# Tuning a minibinder against a Bacteroidota acylphosphatase

The starting design is an 88-residue minibinder that lays its strands against helix and loop residues of an acylphosphatase from Bacteroidota. All structures and outcomes here are computed predictions, with nothing measured by experiment.

Target sequence: MVCYQIRVVGKVQGVFYRASTKTVADELGVKGWVKNELDGSVLIEAEGTKDKLIDLMAWCKKGPLHAKVDSIERTEVDLKHHNVFLIRH

Starting binder: GRPPLTRIYDVKEGILYDRYGNVVARVNWREMIDELERIFKGSKRLVVLIEKGDDEIIERKVTRDELRRVLESFSESKTRYVMVRELN

In silico complex, binder last:
Amino acid sequence: MVCYQIRVVGKVQGVFYRASTKTVADELGVKGWVKNELDGSVLIEAEGTKDKLIDLMAWCKKGPLHAKVDSIERTEVDLKHHNVFLIRH
Amino acid sequence: GRPPLTRIYDVKEGILYDRYGNVVARVNWREMIDELERIFKGSKRLVVLIEKGDDEIIERKVTRDELRRVLESFSESKTRYVMVRELN
């Protein structure tokens, strides 16, 4: 079990990125949250097995159809023991 | 397990997509509701996710029988995206 914070930069707000991320995370069994940041980025905290987080990040690099992802930045953080995956405001 | 059945409607384009981004149909709002009701005919429990024009996201867990009523409760003019997926 590991926990990553993933910062997604690009045209990623207003393109259904948060809801799509939750859908993928739920399918993978990944827990945590996703939110829009004031600077236009999307921030994700994702907790799960490393192979599941690798799968999530592969999806994050592409995003939903209308997203244009310029980069992602991953930082490993302490485990938080998330029980669900939420969309935060 | 198999991935849950998922459909995503882009209100601006009038395009319904599958989970992989393939075009399923080109439909207006009312036709989208009819298509989703048909597509999810065999499902039991569903999640409806709505992204509104002000970036608010509304999540509703519904039974299949509630799907049309719930979709009809949202305003096309204030909605950017609609997603319906099978729960579990």
């Amino acid at each position: 079990m590991v926990c990553y914070q993933i910062r997604v930069v690009g045209k990623v707000q207003g393109v259904f990125y948060r809801a799509s991320t939750k859908t993928v995370a739920d399918e993978l069994g990944v827990k945590g949250w996703v939110k829009n940041e004031l600077d236009g980025s999307v921030l994700i905290e994702a907790e799960g097995t490393k192979d599941k987080l690798i799968d999530l990040m592969a999806w994050c690099k592409k995003g939903p159809l209308h997203a244009k992802v310029d980069s992602i930045e991953r930082t490993e953080v302490d485990l938080k023991h998330h029980n669900v995956f939420l969309i935060r405001h | 397990g198999r991935p849950p059945l998922t459909r995503i409607y882009d209100v601006k384009e009038g395009i319904l997509y599958d989970r992989y981004g393939n075009v399923v149909a080109r439909v207006n709002w009312r036709e989208m509701i009819d298509e989703l009701e048909r597509i999810f005919k065999g499902s039991k429990r569903l999640v409806v996710l709505i992204e509104k024009g002000d970036d608010e996201i509304i999540e509703r867990k519904v039974t299949r029988d509630e799907l049309r009523r719930v979709l009809e409760s949202f305003s096309e003019s204030k909605t950017r995206y609609v997603m319906v997926r099978e729960l579990n």

The binder's Ile8, Glu51, Tyr81 and Met83 gather around target Phe16, while its Asp10 and Glu13 hydrogen bond to target His66. Binder Arg19, Glu59 and Arg85 form salt bridges with the target's helical Glu27, Lys22 and Asp26, respectively.

Each round makes replacements in the parent sequence, the best binder so far.

## Round 1

This round changes glutamate 13 to glutamine, glutamate 51 to isoleucine and methionine 83 to threonine. Glu13 hydrogen bonds to target His66, Glu51 to the Phe16 backbone, and Met83 rests against Phe16 and Thr23.

The variant scores far below the parent sequence and has no reliable pose. Isoleucine's side chain cannot hydrogen bond, which may contribute, but no replacement is isolated.

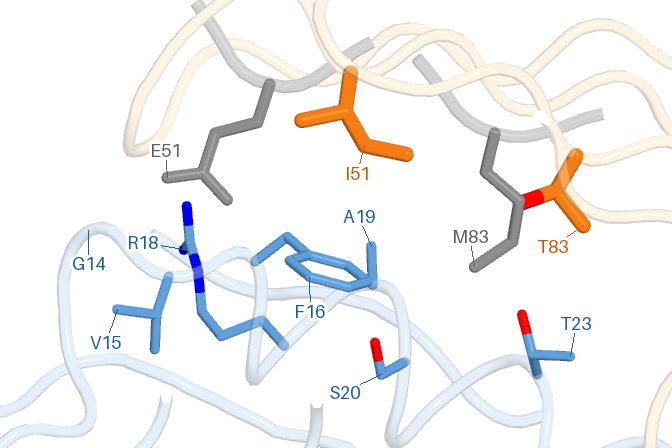
Glutamate 51 to isoleucine and methionine 83 to threonine near target Phe16 and Thr23, with old side chains gray, new ones orange and target residues blue. These views use one predicted model apiece and draw its polar contacts as dashes; a bond that most other predictions lack is treated as absent in the text.

## Round 2

Threonine 6 to isoleucine alters a first-strand residue that grazes target Glu27.

The replacement is predicted to strengthen binding and is carried forward. Ile6 lightly touches both Thr23 and Glu27, so a little added nonpolar contact, or isoleucine's preference for strands, may explain the gain.

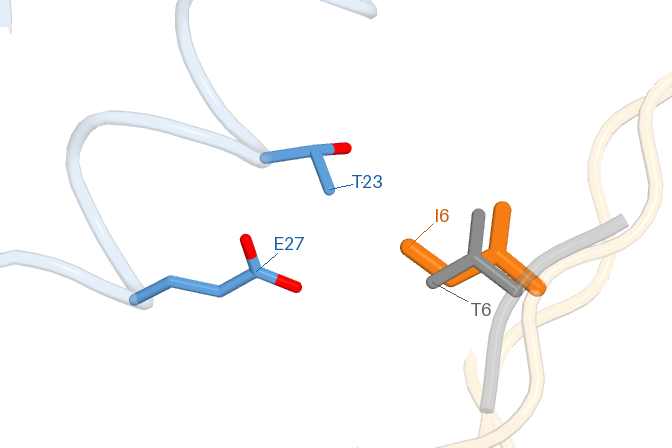
Threonine 6 to isoleucine beside target Thr23 and Glu27.

## Round 3

The replacements are aspartate 55 to asparagine, isoleucine 57 to glutamine and methionine 83 to glutamine. Asp55's backbone hydrogen bonds to target Arg18, Ile57 lies against Arg18 and Ile87, and Met83 meets Phe16.

This variant is expected to be a much weaker binder, and its placement is uncertain. Making two hydrophobic packing residues polar is a plausible cause.

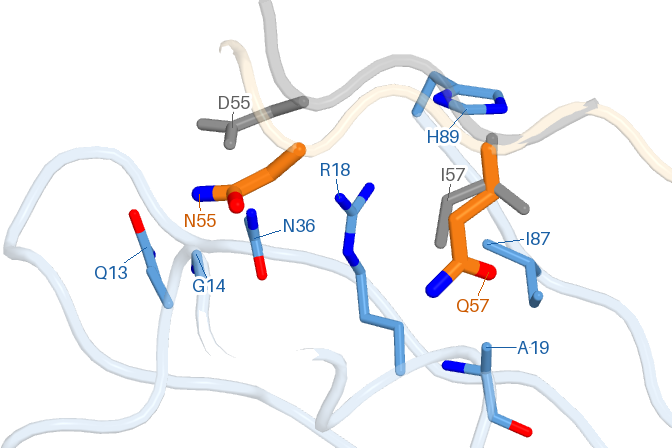
Aspartate 55 to asparagine and isoleucine 57 to glutamine, overlaid on the earlier pose near target Arg18 and Ile87.

## Round 4

Leucine 49 to isoleucine accompanies arginine 80 to leucine. Leu49 skims target Phe16, Ala19 and Thr23, while Arg80 sits against Gly14.

Together they are predicted to weaken binding greatly. No dependable pose emerges, so contacts cannot show which replacement is responsible.

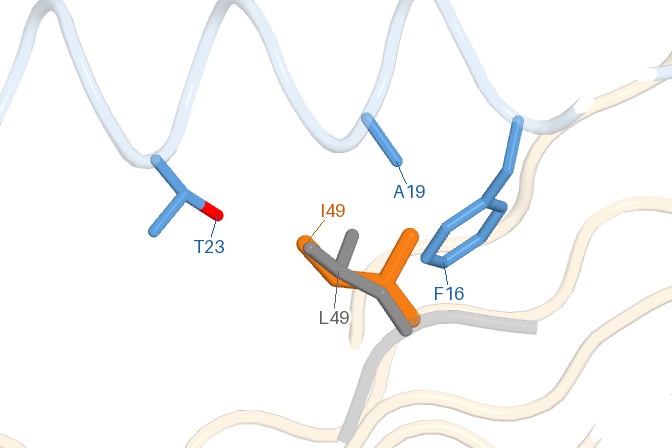
Leucine 49 to isoleucine near target Phe16, Ala19 and Thr23.

## Round 5

Three strand positions change: glutamate 59 to aspartate, arginine 80 to glutamine and methionine 83 to leucine. Glu59 brushes target Lys22, Arg80 contacts Gly14, and Met83 contacts Phe16.

The result scores far below the parent sequence, without a trustworthy pose. Each new side chain is shorter, so lost reach may be the problem.

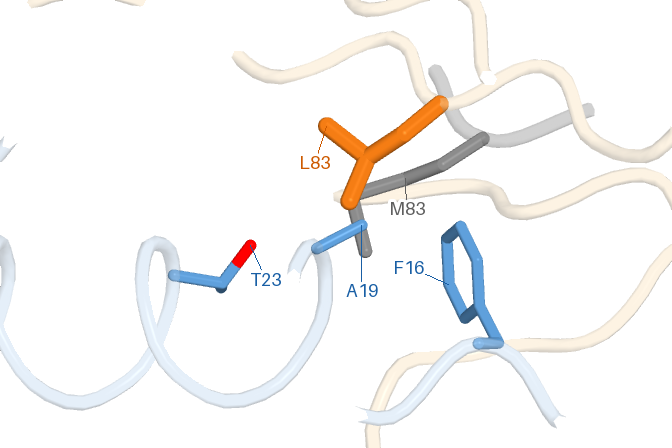
Methionine 83 to leucine near target Phe16, Ala19 and Thr23.

## Round 6

This round combines leucine 49 to alanine, glutamate 51 to valine and tyrosine 81 to phenylalanine. Leu49 grazes target Phe16, Glu51 bonds to its backbone, and Tyr81 lies against it and Val15.

A much weaker binder is expected, with no clear placement. Trimming side chains and polar groups around Phe16 probably undermines the fit.

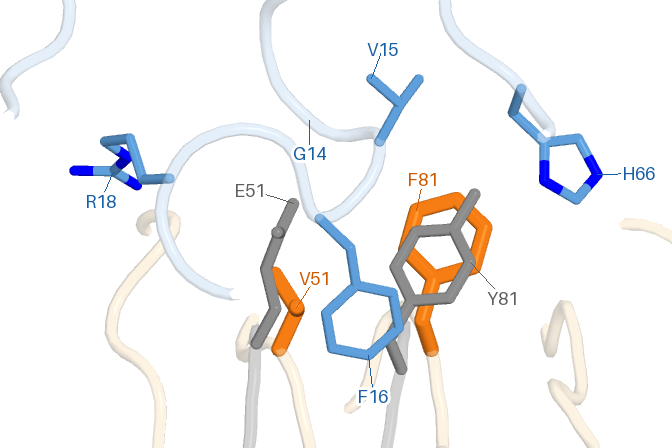
Tyrosine 81 to phenylalanine and glutamate 51 to valine near target Val15, Phe16 and His66.

## Round 7

The replacements are proline 3 to arginine and glycine 53 to glutamate in loops, and arginine 60 to valine in the fifth strand. None of the old residues touches the target consistently.

The variant scores above the parent sequence and takes its place. Arg3 forms a salt bridge with target Glu27, and binder Glu59 now packs against Lys22, while Glu53 and Val60 make no lasting contact. The new charge pair is a plausible contributor, though effects on the binder's fold could also matter.

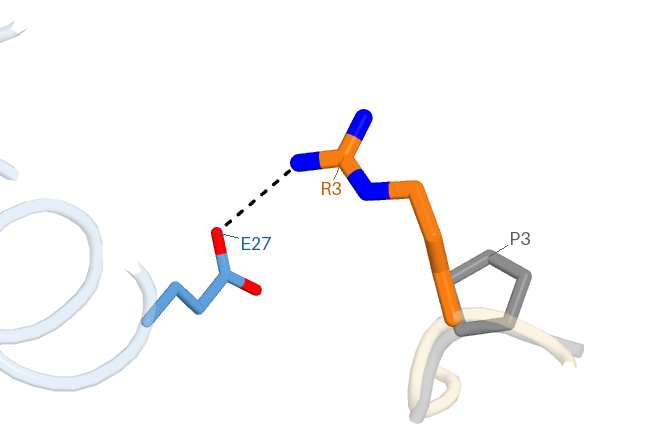
Proline 3 to arginine beside target Glu27.

## Round 8

Valine 11 to alanine and glutamate 13 to serine both fall in a loop. Val11 has no regular target partner, and Glu13 hydrogen bonds to target His66.

Predicted binding is about unchanged, and the parent sequence stays. Neither new residue holds a target contact, suggesting that Glu13's bond is dispensable.

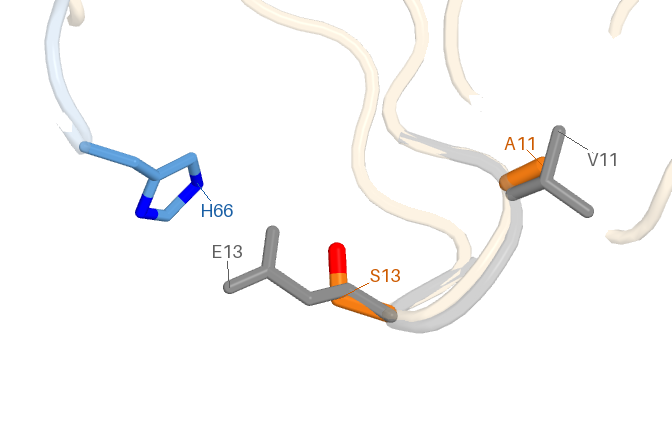
Glutamate 13 to serine and valine 11 to alanine, with target His66.

## Round 9

Methionine 83 to leucine is now tried alone. Met83, in the sixth strand, touches target Phe16 and Thr23.

The replacement is predicted to weaken binding. Leu83 keeps Phe16 but loses Thr23, perhaps because branched leucine follows this surface less well than long, flexible methionine.

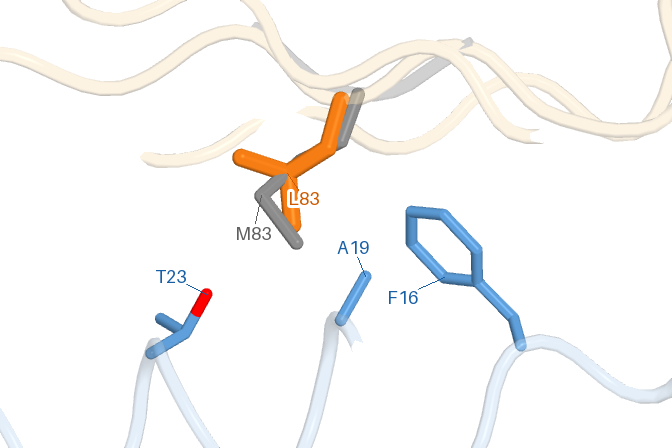
Methionine 83 to leucine beside target Phe16, Ala19 and Thr23.

## Round 10

Aspartate 10 to tyrosine changes a first-strand residue that hydrogen bonds to target His66.

The variant scores far below the parent sequence and cannot be placed reliably. The ring may be too bulky for a spot that holds a short polar group.

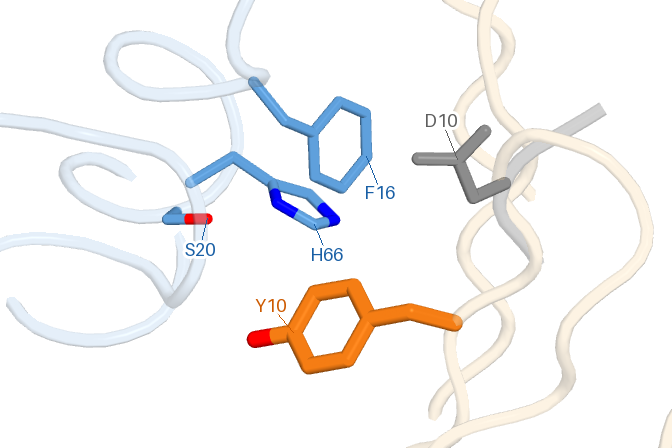
Aspartate 10 to tyrosine, overlaid on the earlier pose near target Phe16 and His66.

## Round 11

Aspartate 10 to histidine is paired with tyrosine 81 to isoleucine. Asp10 bonds to target His66, and Tyr81 covers Val15 and Phe16.

The pair is predicted to weaken binding sharply, leaving the pose unresolved. Crowding at position 10, lost aromatic packing at 81, or both could account for this.

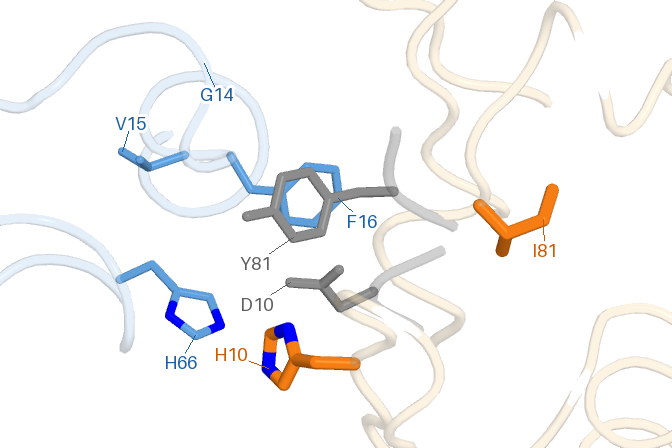
Tyrosine 81 to isoleucine and aspartate 10 to histidine, overlaid on the earlier pose near target Val15, Phe16 and His66.

## Round 12

This round changes aspartate 10 to asparagine and leucine 49 to phenylalanine. Asp10 bonds to target His66, while Leu49, in the fourth strand, skims Phe16, Ala19, Thr23 and Ile87.

The variant is expected to be a stronger binder and becomes the parent sequence. Phe49 packs against target Phe16, Ala19, Lys22 and Ile87. Asn10 keeps the hydrogen bond and now presses against His66, as do binder Glu13 and Tyr17. Target Lys22 loses its contacts with binder Glu59 and lies near the similarly charged Arg85. The larger ring probably fills space that leucine leaves open, though either replacement could supply the gain.

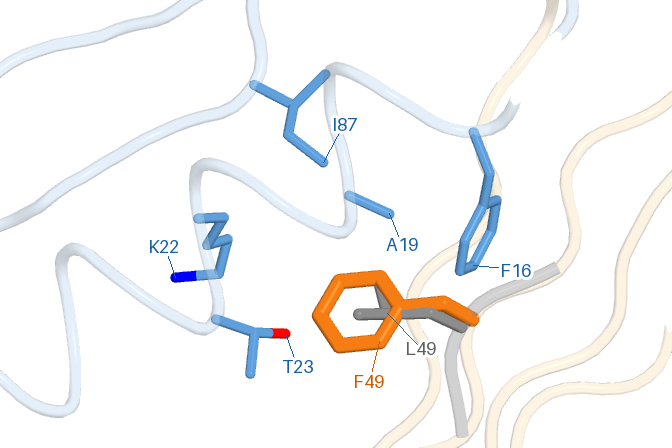
Leucine 49 to phenylalanine among target Phe16, Ala19, Lys22 and Ile87.

## Round 13

Aspartate 55 to tryptophan alters a fifth-strand residue whose backbone hydrogen bonds to target Arg18.

It scores far below the parent sequence. Trp55 keeps that bond and adds packing on target Gln13 and Gly14, and binder Arg80 bonds to the Gly14 backbone. However, binder Asn10 loses its hold on His66, and Glu13 stops packing there. The bulky ring may shift the binder away from that histidine.

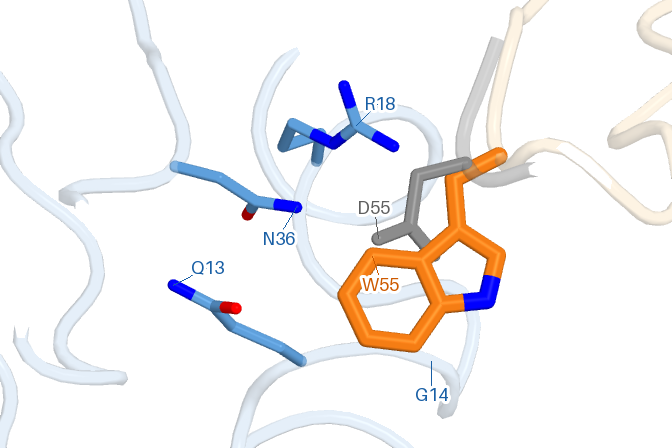
Aspartate 55 to tryptophan near target Gln13, Gly14 and Arg18.

## Round 14

The replacements are arginine 3 to histidine, tyrosine 17 to isoleucine and arginine 85 to lysine. Arg3 pairs with target Glu27, Tyr17 rests on Leu65 and His66, and Arg85 hydrogen bonds to Thr23 and pairs with Asp26.

This is expected to be a far weaker binder. His3 has no stable contact, Ile17 just reaches Leu65, and Lys85 retains only packing on Thr23. Binder Asn10 also stops packing against His66. The lost salt bridges and packing probably add up.

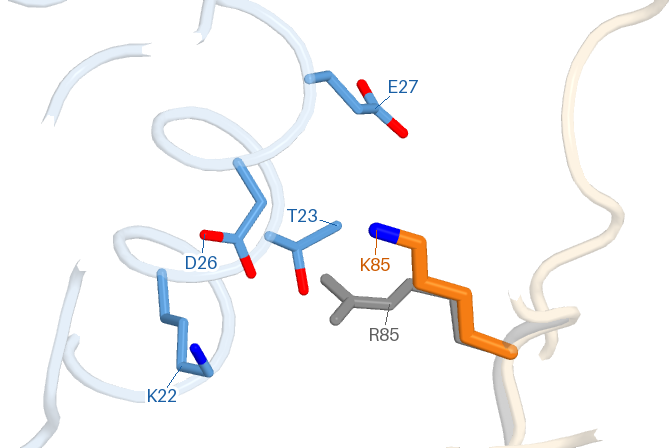
Arginine 85 to lysine near target Lys22, Thr23 and Asp26.

## Round 15

Glutamate 53 to leucine changes a loop residue with no persistent target contact.

The variant scores about level with the parent sequence, which is retained. Leu53 also stays clear of the target. Binder Asn10 loses its His66 contacts and Phe49 its packing on Phe16, so the contacts do not explain the level result.

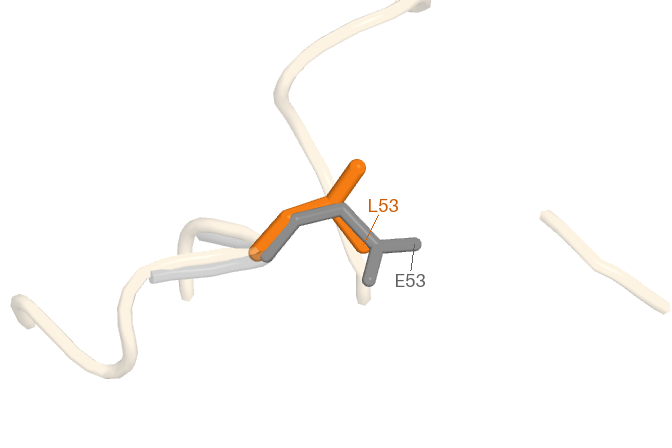
Glutamate 53 to leucine, with no target residue near enough to draw.

## Round 16

Phenylalanine 49 to methionine replaces the ring lying against target Phe16, Ala19, Lys22 and Ile87.

Binding is predicted to be about the same, and the parent sequence stays. Met49 packs only on Ala19, and binder Arg85 loses its Thr23 contacts. Other shifts may compensate: binder Ile57 reaches Ala19, Glu59 regains its salt bridge with Lys22, and Arg85 no longer sits near that lysine's charge.

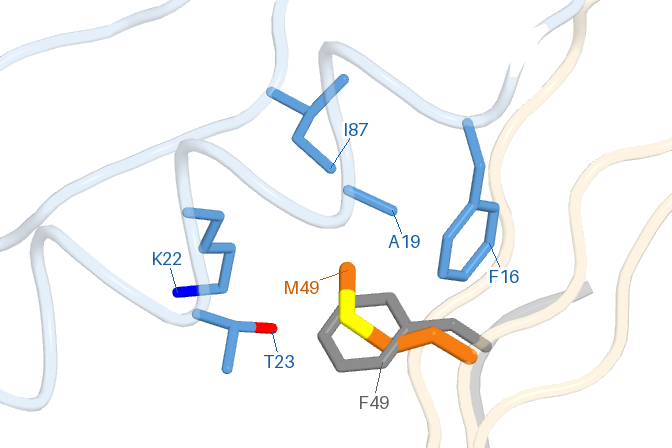
Phenylalanine 49 to methionine among target Phe16, Ala19, Lys22 and Ile87.

## The final design and what the target favors

The best design comes from round 12: GRRPLIRIYNVKEGILYDRYGNVVARVNWREMIDELERIFKGSKRLVVFIEKEDDEIIEVKVTRDELRRVLESFSESKTRYVMVRELN

It carries proline 3 to arginine, threonine 6 to isoleucine, aspartate 10 to asparagine, leucine 49 to phenylalanine, glycine 53 to glutamate and arginine 60 to valine. It scores far above the start, with a confidently predicted interface.

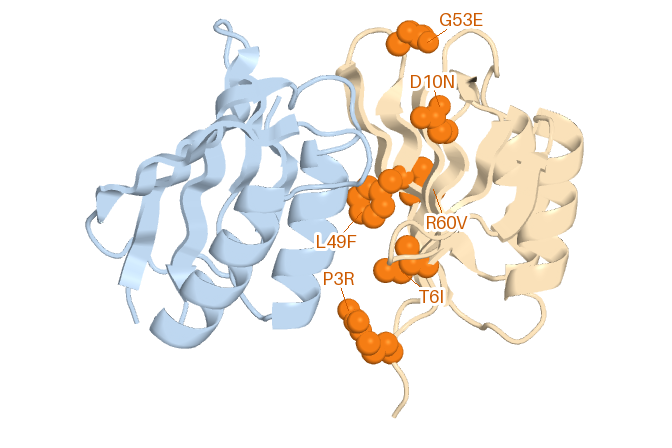
The final complex, with the target pale blue, the binder pale orange and side chains that differ from the start as orange spheres.

The predictions favor enclosing target Phe16 with binder Ile8, Phe49, Tyr81 and Met83, while Glu51 bonds to its backbone. Methionine is preferred over leucine at 83 and tolerated at 49. Ile57 and Arg80 extend the packing, although the evidence for them, as for Glu51 and Tyr81, comes only from combined replacements.

At target His66, the models favor a small hydrogen-bonding residue at binder position 10, with Tyr17 alongside. Along the target helix, they favor isoleucine at 6 and retain arginines at 3, 19 and 85 facing the acidic Asp26 and Glu27.

Binder positions 11, 13 and 53 appear more forgiving. The predictions argue against bulky rings at 10 or 55, and against shortening several packing side chains or making them polar at once.